Scientist: The target is an archaeal MoaD family protein, and the binder is an antibody Fv, with each chain numbered sequentially.

Target sequence: MRVKVQLFATLRRFGKEFEVEGNSLEEILKKLAERLGEEFYREIFDENGKIRSDRIITVDGRNIKDERPKLKEGSVIAIFPPIAGG

Starting Fv: VH: QVQLVQSGAEVKKPGSSVKVSCKASGGTFSNFAISWVRQAPGQGLEWMGGINLIVGYTNYAQKFQGRVTITADESTSTAYMELSSLRSEDTAVYYCARTSMYVDIERSTYSIFFDIWGQGTTVTVSS VL: QSALTQPASVSASPGQSITISCTGTSSDLFDDLGVSWYQQHPGKAPKLLIFDSDKLASGVSHRFSGSKSGNTASLTISGLQAEDEADYYCSSLDENDRLVFGTGTKVTVL

Here is the predicted structure of the unmutated complex.
Amino acid sequence: MRVKVQLFATLRRFGKEFEVEGNSLEEILKKLAERLGEEFYREIFDENGKIRSDRIITVDGRNIKDERPKLKEGSVIAIFPPIAGG
Amino acid sequence: QVQLVQSGAEVKKPGSSVKVSCKASGGTFSNFAISWVRQAPGQGLEWMGGINLIVGYTNYAQKFQGRVTITADESTSTAYMELSSLRSEDTAVYYCARTSMYVDIERSTYSIFFDIWGQGTTVTVSS
Amino acid sequence: QSALTQPASVSASPGQSITISCTGTSSDLFDDLGVSWYQQHPGKAPKLLIFDSDKLASGVSHRFSGSKSGNTASLTISGLQAEDEADYYCSSLDENDRLVFGTGTKVTVL
Repeated sequence: MRVKVQLFATLRRFGKEFEVEGNSLEEILKKLAERLGEEFYREIFDENGKIRSDRIITVDGRNIKDERPKLKEGSVIAIFPPIAGG
Repeated sequence: QVQLVQSGAEVKKPGSSVKVSCKASGGTFSNFAISWVRQAPGQGLEWMGGINLIVGYTNYAQKFQGRVTITADESTSTAYMELSSLRSEDTAVYYCARTSMYVDIERSTYSIFFDIWGQGTTVTVSS
Repeated sequence: QSALTQPASVSASPGQSITISCTGTSSDLFDDLGVSWYQQHPGKAPKLLIFDSDKLASGVSHRFSGSKSGNTASLTISGLQAEDEADYYCSSLDENDRLVFGTGTKVTVL
């Protein structure tokens, strides 16, 4: 699947938008981290290689914490740093 | 319709602490985000911090870091703000507000805003 | 953390239009951020007017409108009425992903 990853807030220091090919959210974000470097990786992944639970991440406008993400060809993933809003 | 109802007015001495509650009513939040905003007499609005239970995150304004603690109890749909080491300049009305996010995918923009406000809690710090 | 800058006061006669500015510290950080606007009458909690820079909150009069260009957001009140006399605040995020309010603008209806 080819998807779009949009970065927001202070994450935009790494760029605004990327096309990435992958079959899962984790695979897509790991591929993106290989392109953007270790500072980006640490923003997204914890010490155990898991996506940090305090990031706001949506797939096609739906927060991944509300329901299981369903990636499709052309899906849009939006990522925010930790923000006290919801 | 959701409403935010805050605890009553308080009078405190310098050096003490205050804990203000903010209960959601007229609905039940399974997950919610709440900010605390204060306003000293004749002054503007000042964001103190917030808690986002959707992602398990709490953050504070730099000015209040170390003096403010924001917590929530999901079972009672109640958020709390505790401010320690009170001074006379902490005399203010303290508001809680529901914090919401809007994302515009086409414009690649987002907005974080306060769509529901509590009635405010007056805290007076005097010796 | 930096405050958003607003004029301290604006005044006009009934029926006129006014515009309140809200200026951030960096246009690069402000590019992807929507600004929200709030009205506050004396002794009352603030009320949301505008979110995402130009979107009207539910139940708010279409006399209120918002825009954003570069490092500046604007709130416009057309057909000014006595009830519009209030304090107005903008809000957004600062460079550290913390919420911040503007300095506030007192609107006086002459």

Colleague: All the structures and binding effects discussed here are computed predictions, and none is a measurement.

Scientist: What does the heavy-chain mutation H:V55Y do?

Colleague: The calculation treats it as neutral, so the starting design remains our baseline. In CDR-H2, H:Val55 rests against the target's Asp54, Ile56 and Lys65. Tyrosine keeps those neighbors, reaches Arg55, and hydrogen-bonds to Asn63 and the Ile57 backbone. Nearby, though, H:Asn52 lets go of target Ile83 and Ala84, so gains and losses may cancel.

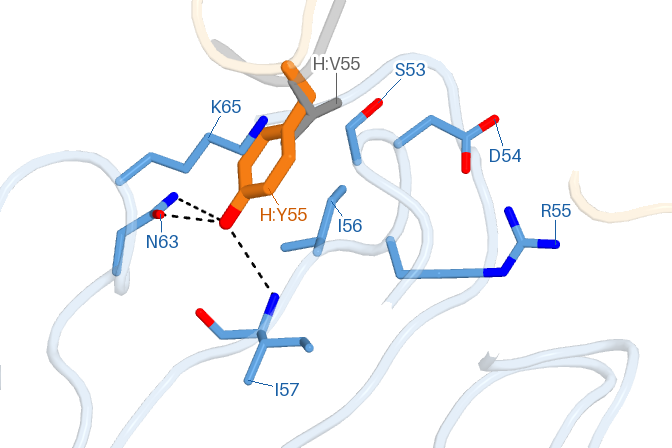
H:V55Y near target Asp54, Ile56, Asn63 and Lys65, with the old side chain gray, the new one orange and target residues blue. In every panel, a dashed line is a polar contact in that particular model; the text follows the consensus of the predictions, so the two can differ.

Scientist: And H:S100R, in CDR-H3?

Colleague: It is neither favored nor disfavored, and is not kept. Serine only grazes target Gly86, and arginine only grazes Gly85. A hydrogen bond to the Gly85 backbone passes from H:Asn52 to H:Thr99, which looks like an even trade.

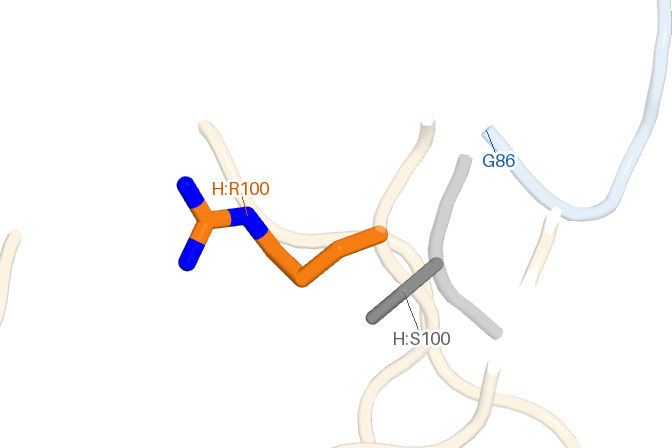
H:S100R beside target Gly86.

Scientist: What about introducing a negative charge with H:I54E?

Colleague: The prediction hardly moves, and the baseline stands. Isoleucine touches target Gly86, whereas glutamate hydrogen-bonds to Asn63 but sits near the negatively charged Asp66. That repulsion, along with lost packing elsewhere, may offset the new bond.

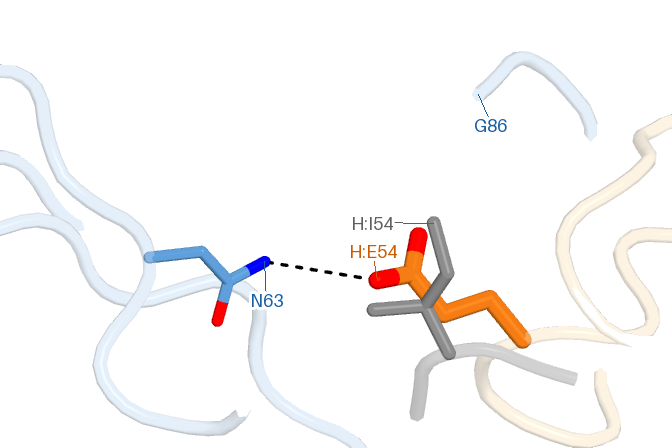
H:I54E with target Asn63 and Gly86.

Scientist: How does H:I105S fare?

Colleague: It comes out level, so isoleucine stays. Serine gives up the hydrophobic contact with target Val76 and merely brushes Gln6, while H:Ser108 loses its hydrogen bond to Gln6. These contacts seem dispensable here.

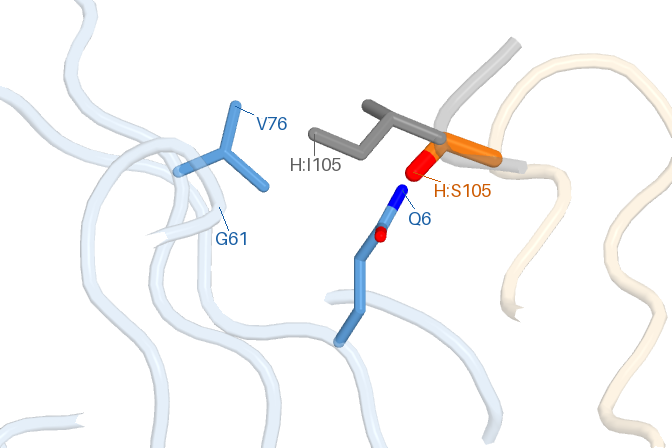
H:I105S with target Gln6, Gly61 and Val76.

Scientist: On the light chain, what comes of L:D32S+L:L93H?

Colleague: The calculation is indifferent, and neither is adopted. L:Asp32 forms a salt bridge with target Arg12, which serine scarcely reaches. L:Leu93 leans on target Ile83, while histidine finds no stable partner. L:Asp97 picks up contact with Ile83, perhaps compensating in part.

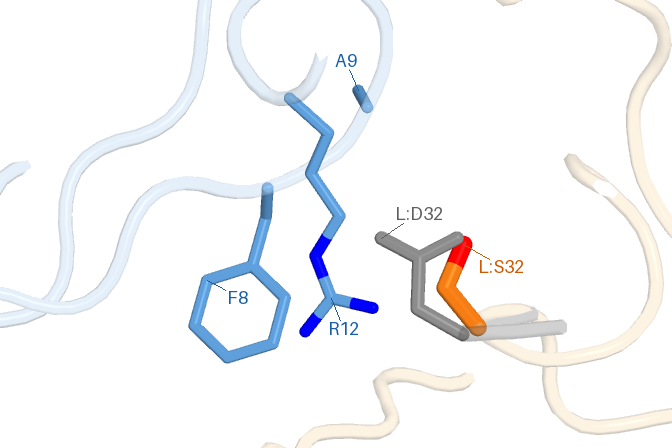
L:D32S with target Phe8, Ala9 and Arg12.

Scientist: What happens with H:T109P?

Colleague: This design is disfavored and set aside. Threonine and proline both just skim target Phe8, and L:Leu93 loses Ile83, as it also does in neutral designs. The contacts don't explain the result, though proline may constrain the CDR-H3 backbone awkwardly.

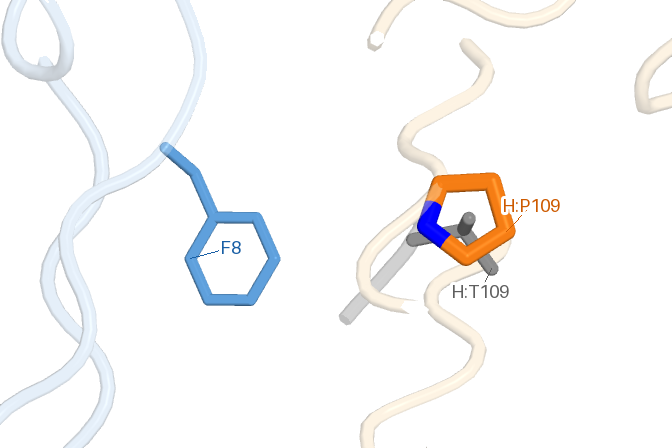
H:T109P beside target Phe8.

Scientist: And the combination H:A33Y+H:Y57G+H:T99S+L:D97E?

Colleague: The calculation disfavors it, leaving the baseline unchanged. In the baseline, H:Ala33, H:Tyr57 and H:Thr99 hold the target's tail at Pro82, Ile83, Gly85 and Gly86, while L:Asp97 hydrogen-bonds to Thr10. The variant cannot be placed reliably on the target, so its contacts are unknown, and no single mutation can be blamed.

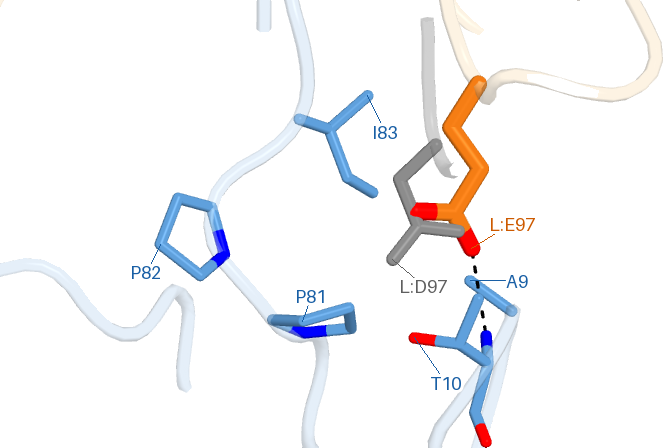
L:D97E with target Ala9, Thr10 and Pro81 through Ile83.

Scientist: What does H:Y110D change?

Colleague: Overall it is neutral, and it is not carried forward. The tyrosine ring lies against target Phe8, Ala9 and Phe80. Aspartate keeps Phe8, hydrogen-bonds to the Ala9 backbone and forms a salt bridge with Arg12. These polar bonds may make up for the ring, but the binder also shifts and rearranges its hold on the tail.

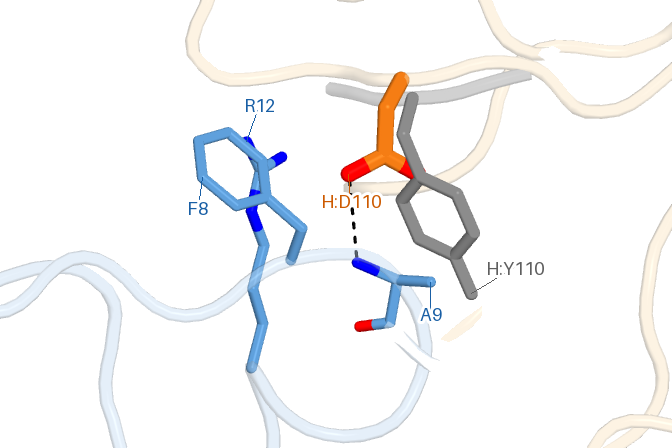
H:Y110D with target Phe8, Ala9 and Arg12, the old binder superimposed on the new pose.

Scientist: How about L:D32Q?

Colleague: It is favored by the calculation and becomes the baseline. Glutamine gives up the salt bridge but still touches target Arg12, adds contact with Phe8 and Ala9, and hydrogen-bonds to the Ala9 backbone. L:Leu93 slips off Ile83. The longer, neutral amide probably helps by reaching a backbone site that neither aspartate nor serine bonds to.

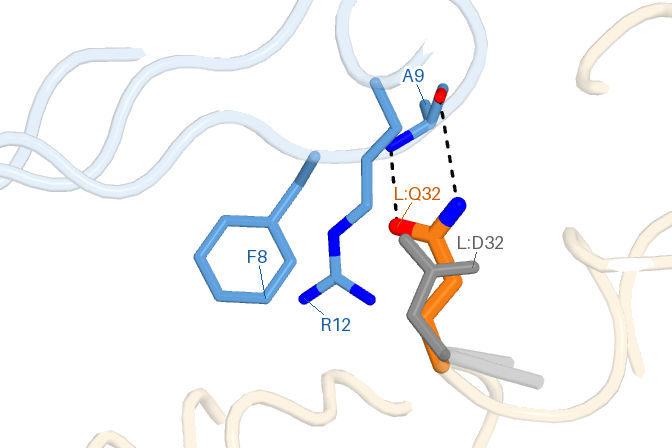
L:D32Q with target Phe8, Ala9 and Arg12.

Scientist: From there, what does H:I54F do?

Colleague: It makes no appreciable difference to the prediction, so the baseline holds. In this model, isoleucine only brushes target Asn63 and Lys65. Phenylalanine settles against both and Asp66, with a backbone hydrogen bond to Lys65. The contacts leave it unclear why this brings no gain.

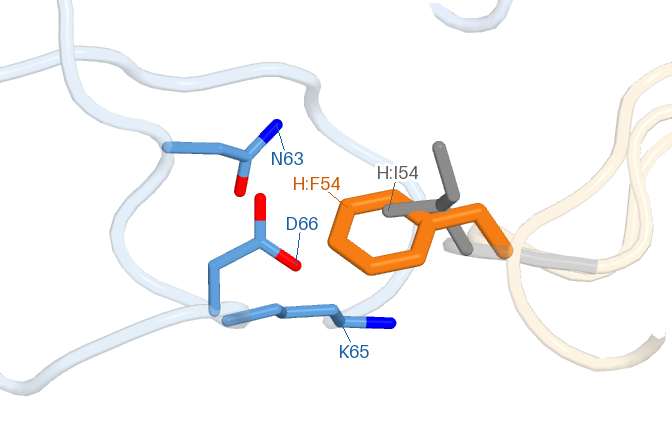
H:I54F with target Asn63, Lys65 and Asp66.

Scientist: And H:Y57G+H:S108D?

Colleague: That pair is strongly disfavored and dropped. H:Tyr57 covers target Pro82, Ile83 and Ala84, and H:Ser108 hydrogen-bonds to Gln6 and Arg12. No dependable complex emerges for the variant. Glycine removes the ring, and aspartate might be repelled by target Glu17. Both designs containing H:Y57G are disfavored, but neither isolates it.

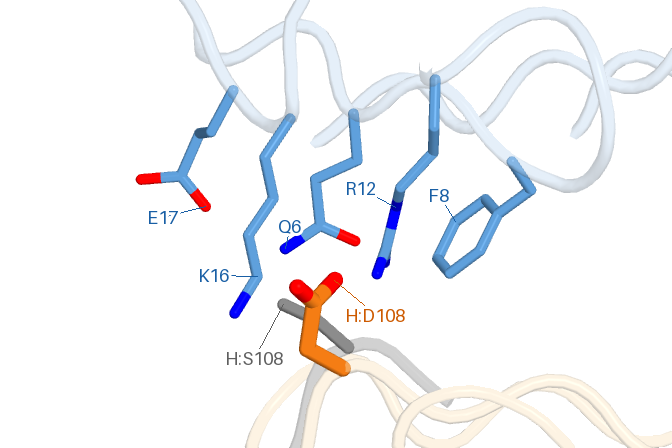
H:S108D with target Gln6, Arg12, Lys16 and Glu17, the variant superimposed on the earlier pose.

Scientist: What is the effect of H:V55I?

Colleague: The calculation favors it, and it joins the baseline. Like valine, isoleucine contacts target Asp54 and Ile56, but it exchanges Lys65 for Pro82. Its extra carbon plausibly fits the nonpolar space between Ile56 and the tail, whereas the much larger tyrosine brings no net benefit.

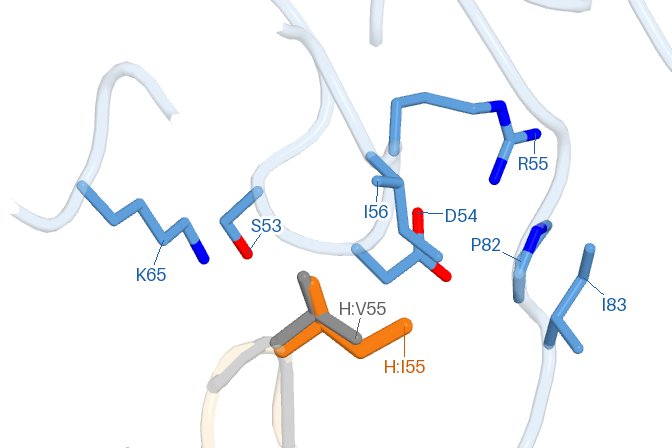
H:V55I with target Asp54, Ile56, Lys65 and Pro82.

Scientist: How does H:I54V+H:V103Y compare?

Colleague: It is heavily disfavored, so neither mutation stays. H:Val54 loses isoleucine's backbone hydrogen bond to target Lys65. H:Tyr103 keeps valine's contacts with target Phe8 and Phe80, adds Gly61 and Ala78, and hydrogen-bonds to Gln6. Meanwhile, H:Ile105 and H:Ser108 lose backbone hydrogen bonds to Gln6 and Arg12, respectively. The bulky ring may displace the loop, although the two mutations cannot be separated.

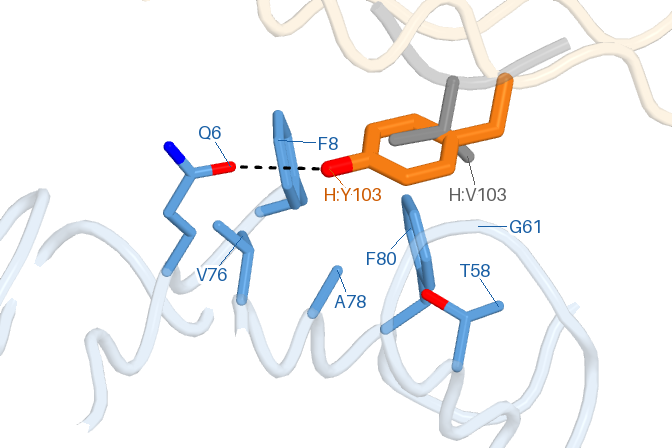
H:V103Y with target Gln6, Phe8, Gly61, Ala78 and Phe80.

Scientist: What about H:M101L+L:L33R?

Colleague: This design is favored, and both mutations enter the baseline. H:Leu101 retains methionine's contacts with target Phe80 and Gly86 but releases Ile56. L:Arg33 just grazes Ala9, where leucine has no lasting contact. Elsewhere, H:Asn31 gains a hydrogen bond to Asp66, H:Asn52 gains one to the Gly85 backbone, and H:Ala33 meets Gly86. The benefit may come from better overall seating, due to either mutation or both.

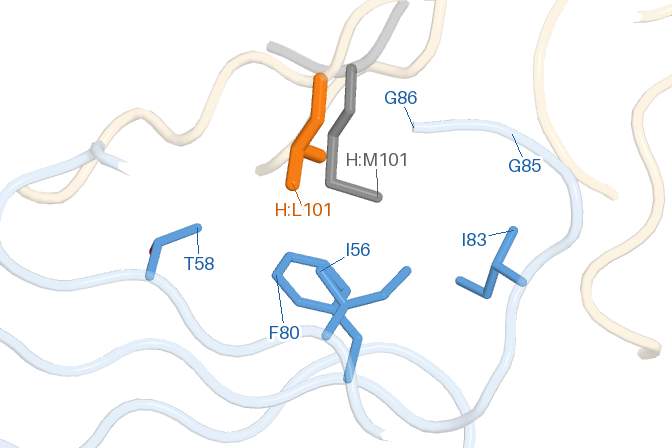
H:M101L with target Ile56, Phe80 and Gly86.

Scientist: And H:G50R+H:T109L?

Colleague: The calculation strongly disfavors it, and the baseline is retained. H:Gly50 lightly touches target Ala84, as H:Thr109 does Phe8. The variant's position on the target is too uncertain to read contacts from. Arginine may crowd the tail where glycine leaves room, but leucine could also contribute.

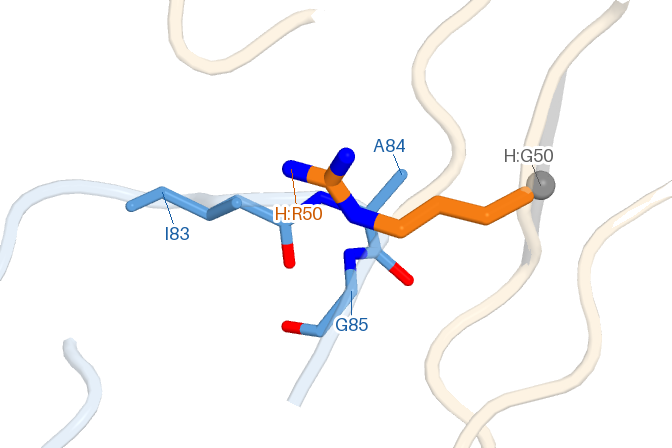
H:G50R with target Ile83, Ala84 and Gly85, the variant superimposed on the earlier pose.

Scientist: What comes of H:N31K+H:I54F+H:S108I+H:Y110F?

Colleague: Together they are favored, giving a new baseline. H:Lys31 replaces a hydrogen bond to target Asp66 with a salt bridge. H:Phe54 extends from Lys65 to Asn63 and Asp66, adding a backbone hydrogen bond to Lys65. H:Ile108 loses serine's side-chain bond to Arg12, keeps the backbone bond and the Lys16 contact, and spreads over Gln6, Phe8 and Glu17. H:Phe110 covers Phe8, Ala9 and Phe80 just as tyrosine does. Charge pairing and broader packing may both help, but no one mutation earns the credit, and H:I54F alone is neutral on an earlier baseline.

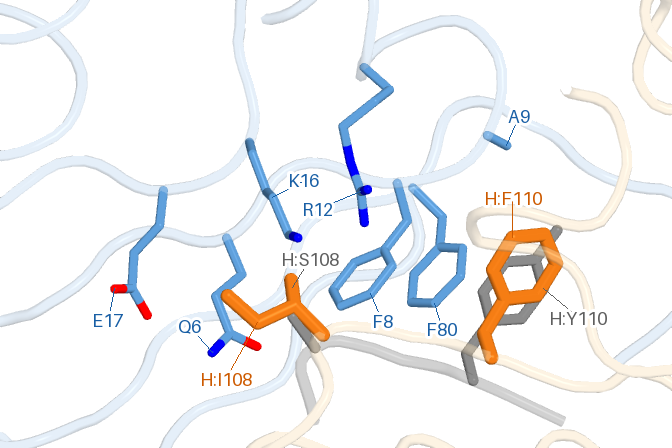
H:S108I+H:Y110F with target Gln6, Phe8, Ala9, Arg12, Lys16, Glu17 and Phe80.

Scientist: How does H:L101F+L:L93Y fare?

Colleague: It is disfavored by a wide margin and discarded. H:Phe101 adds target Ile56 to leucine's Phe80 and Gly86, while L:Tyr93 loses leucine's contact with Ile83. H:Asn52 loses its hydrogen bond to Gly85, and H:Thr99 switches its bond from Gly86 to Gly85. One or both rings may be unsettling the tail.

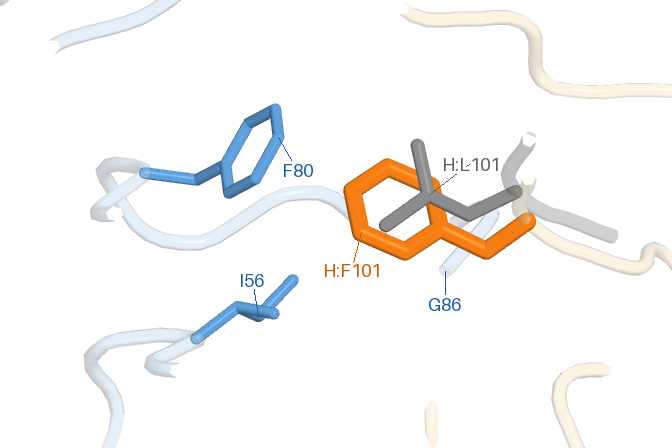
H:L101F with target Ile56, Phe80 and Gly86.

Scientist: And H:F110T?

Colleague: The calculation disfavors it, so phenylalanine stays. Threonine still touches target Phe8 and Phe80 but loses Ala9. It probably covers too little of this patch, and it lacks the bonds to Ala9 and Arg12 that may compensate in the aspartate design.

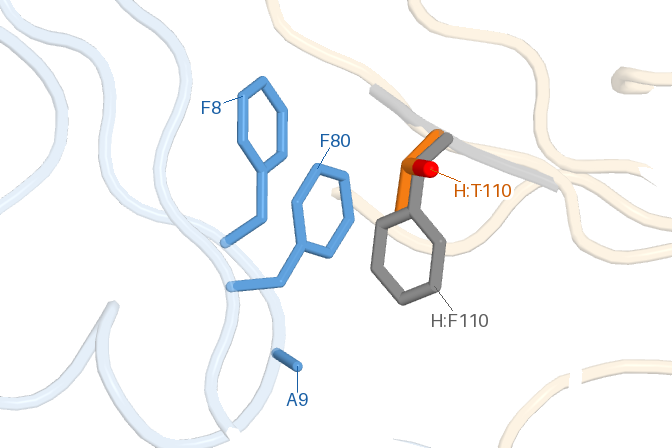
H:F110T with target Phe8, Ala9 and Phe80.

Scientist: Which design is best overall?

Colleague: It is H:N31K+H:I54F+H:V55I+H:M101L+H:S108I+H:Y110F+L:D32Q+L:L33R. The calculation strongly favors it over the start and predicts its interface with confidence.

Final Fv: VH: QVQLVQSGAEVKKPGSSVKVSCKASGGTFSKFAISWVRQAPGQGLEWMGGINLFIGYTNYAQKFQGRVTITADESTSTAYMELSSLRSEDTAVYYCARTSLYVDIERITFSIFFDIWGQGTTVTVSS VL: QSALTQPASVSASPGQSITISCTGTSSDLFDQRGVSWYQQHPGKAPKLLIFDSDKLASGVSHRFSGSKSGNTASLTISGLQAEDEADYYCSSLDENDRLVFGTGTKVTVL

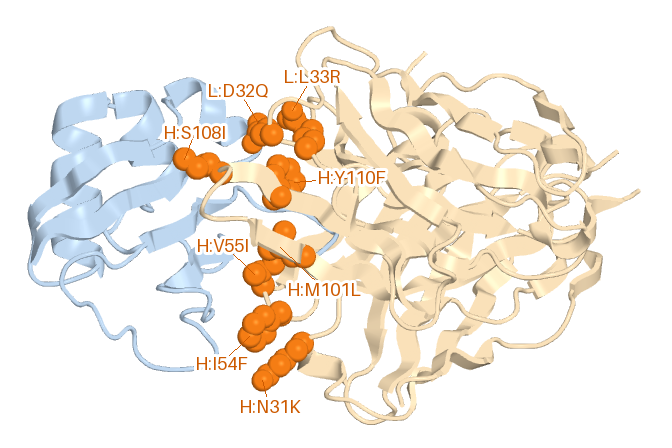
The whole final complex, with the target pale blue, the binder pale orange and side chains that differ from the start as orange spheres.

Scientist: So what does this target want from a binder?

Colleague: The predictions favor a close fit around the target's tail, Pro82 to Gly86. Polar H:Asn52 and H:Thr99 bond to its backbone, while small H:Ala33, aromatic H:Tyr57 and aliphatic H:Ile55, H:Leu101, H:Ile112 and L:Leu93 enclose it. Over target Phe8 and Phe80, they favor nonpolar cover from H:Val103, H:Ile108 and H:Phe110. At the edges, L:Gln32 and L:Asp97 hydrogen-bond to Ala9 and Thr10, and positive H:Lys31 and aromatic H:Phe54 meet the Asp66 region. Only L:Gln32 and H:Ile55 are shown to be favored as single mutations.

The predictions argue against proline at H:109 and threonine at H:110. Less certainly, since these come in combinations, they argue against removing the H:Tyr57 ring or putting bulky side chains at H:50, H:101, H:103 or L:93. They tend to favor side chains that fill the available space while preserving the backbone hydrogen bonds around them.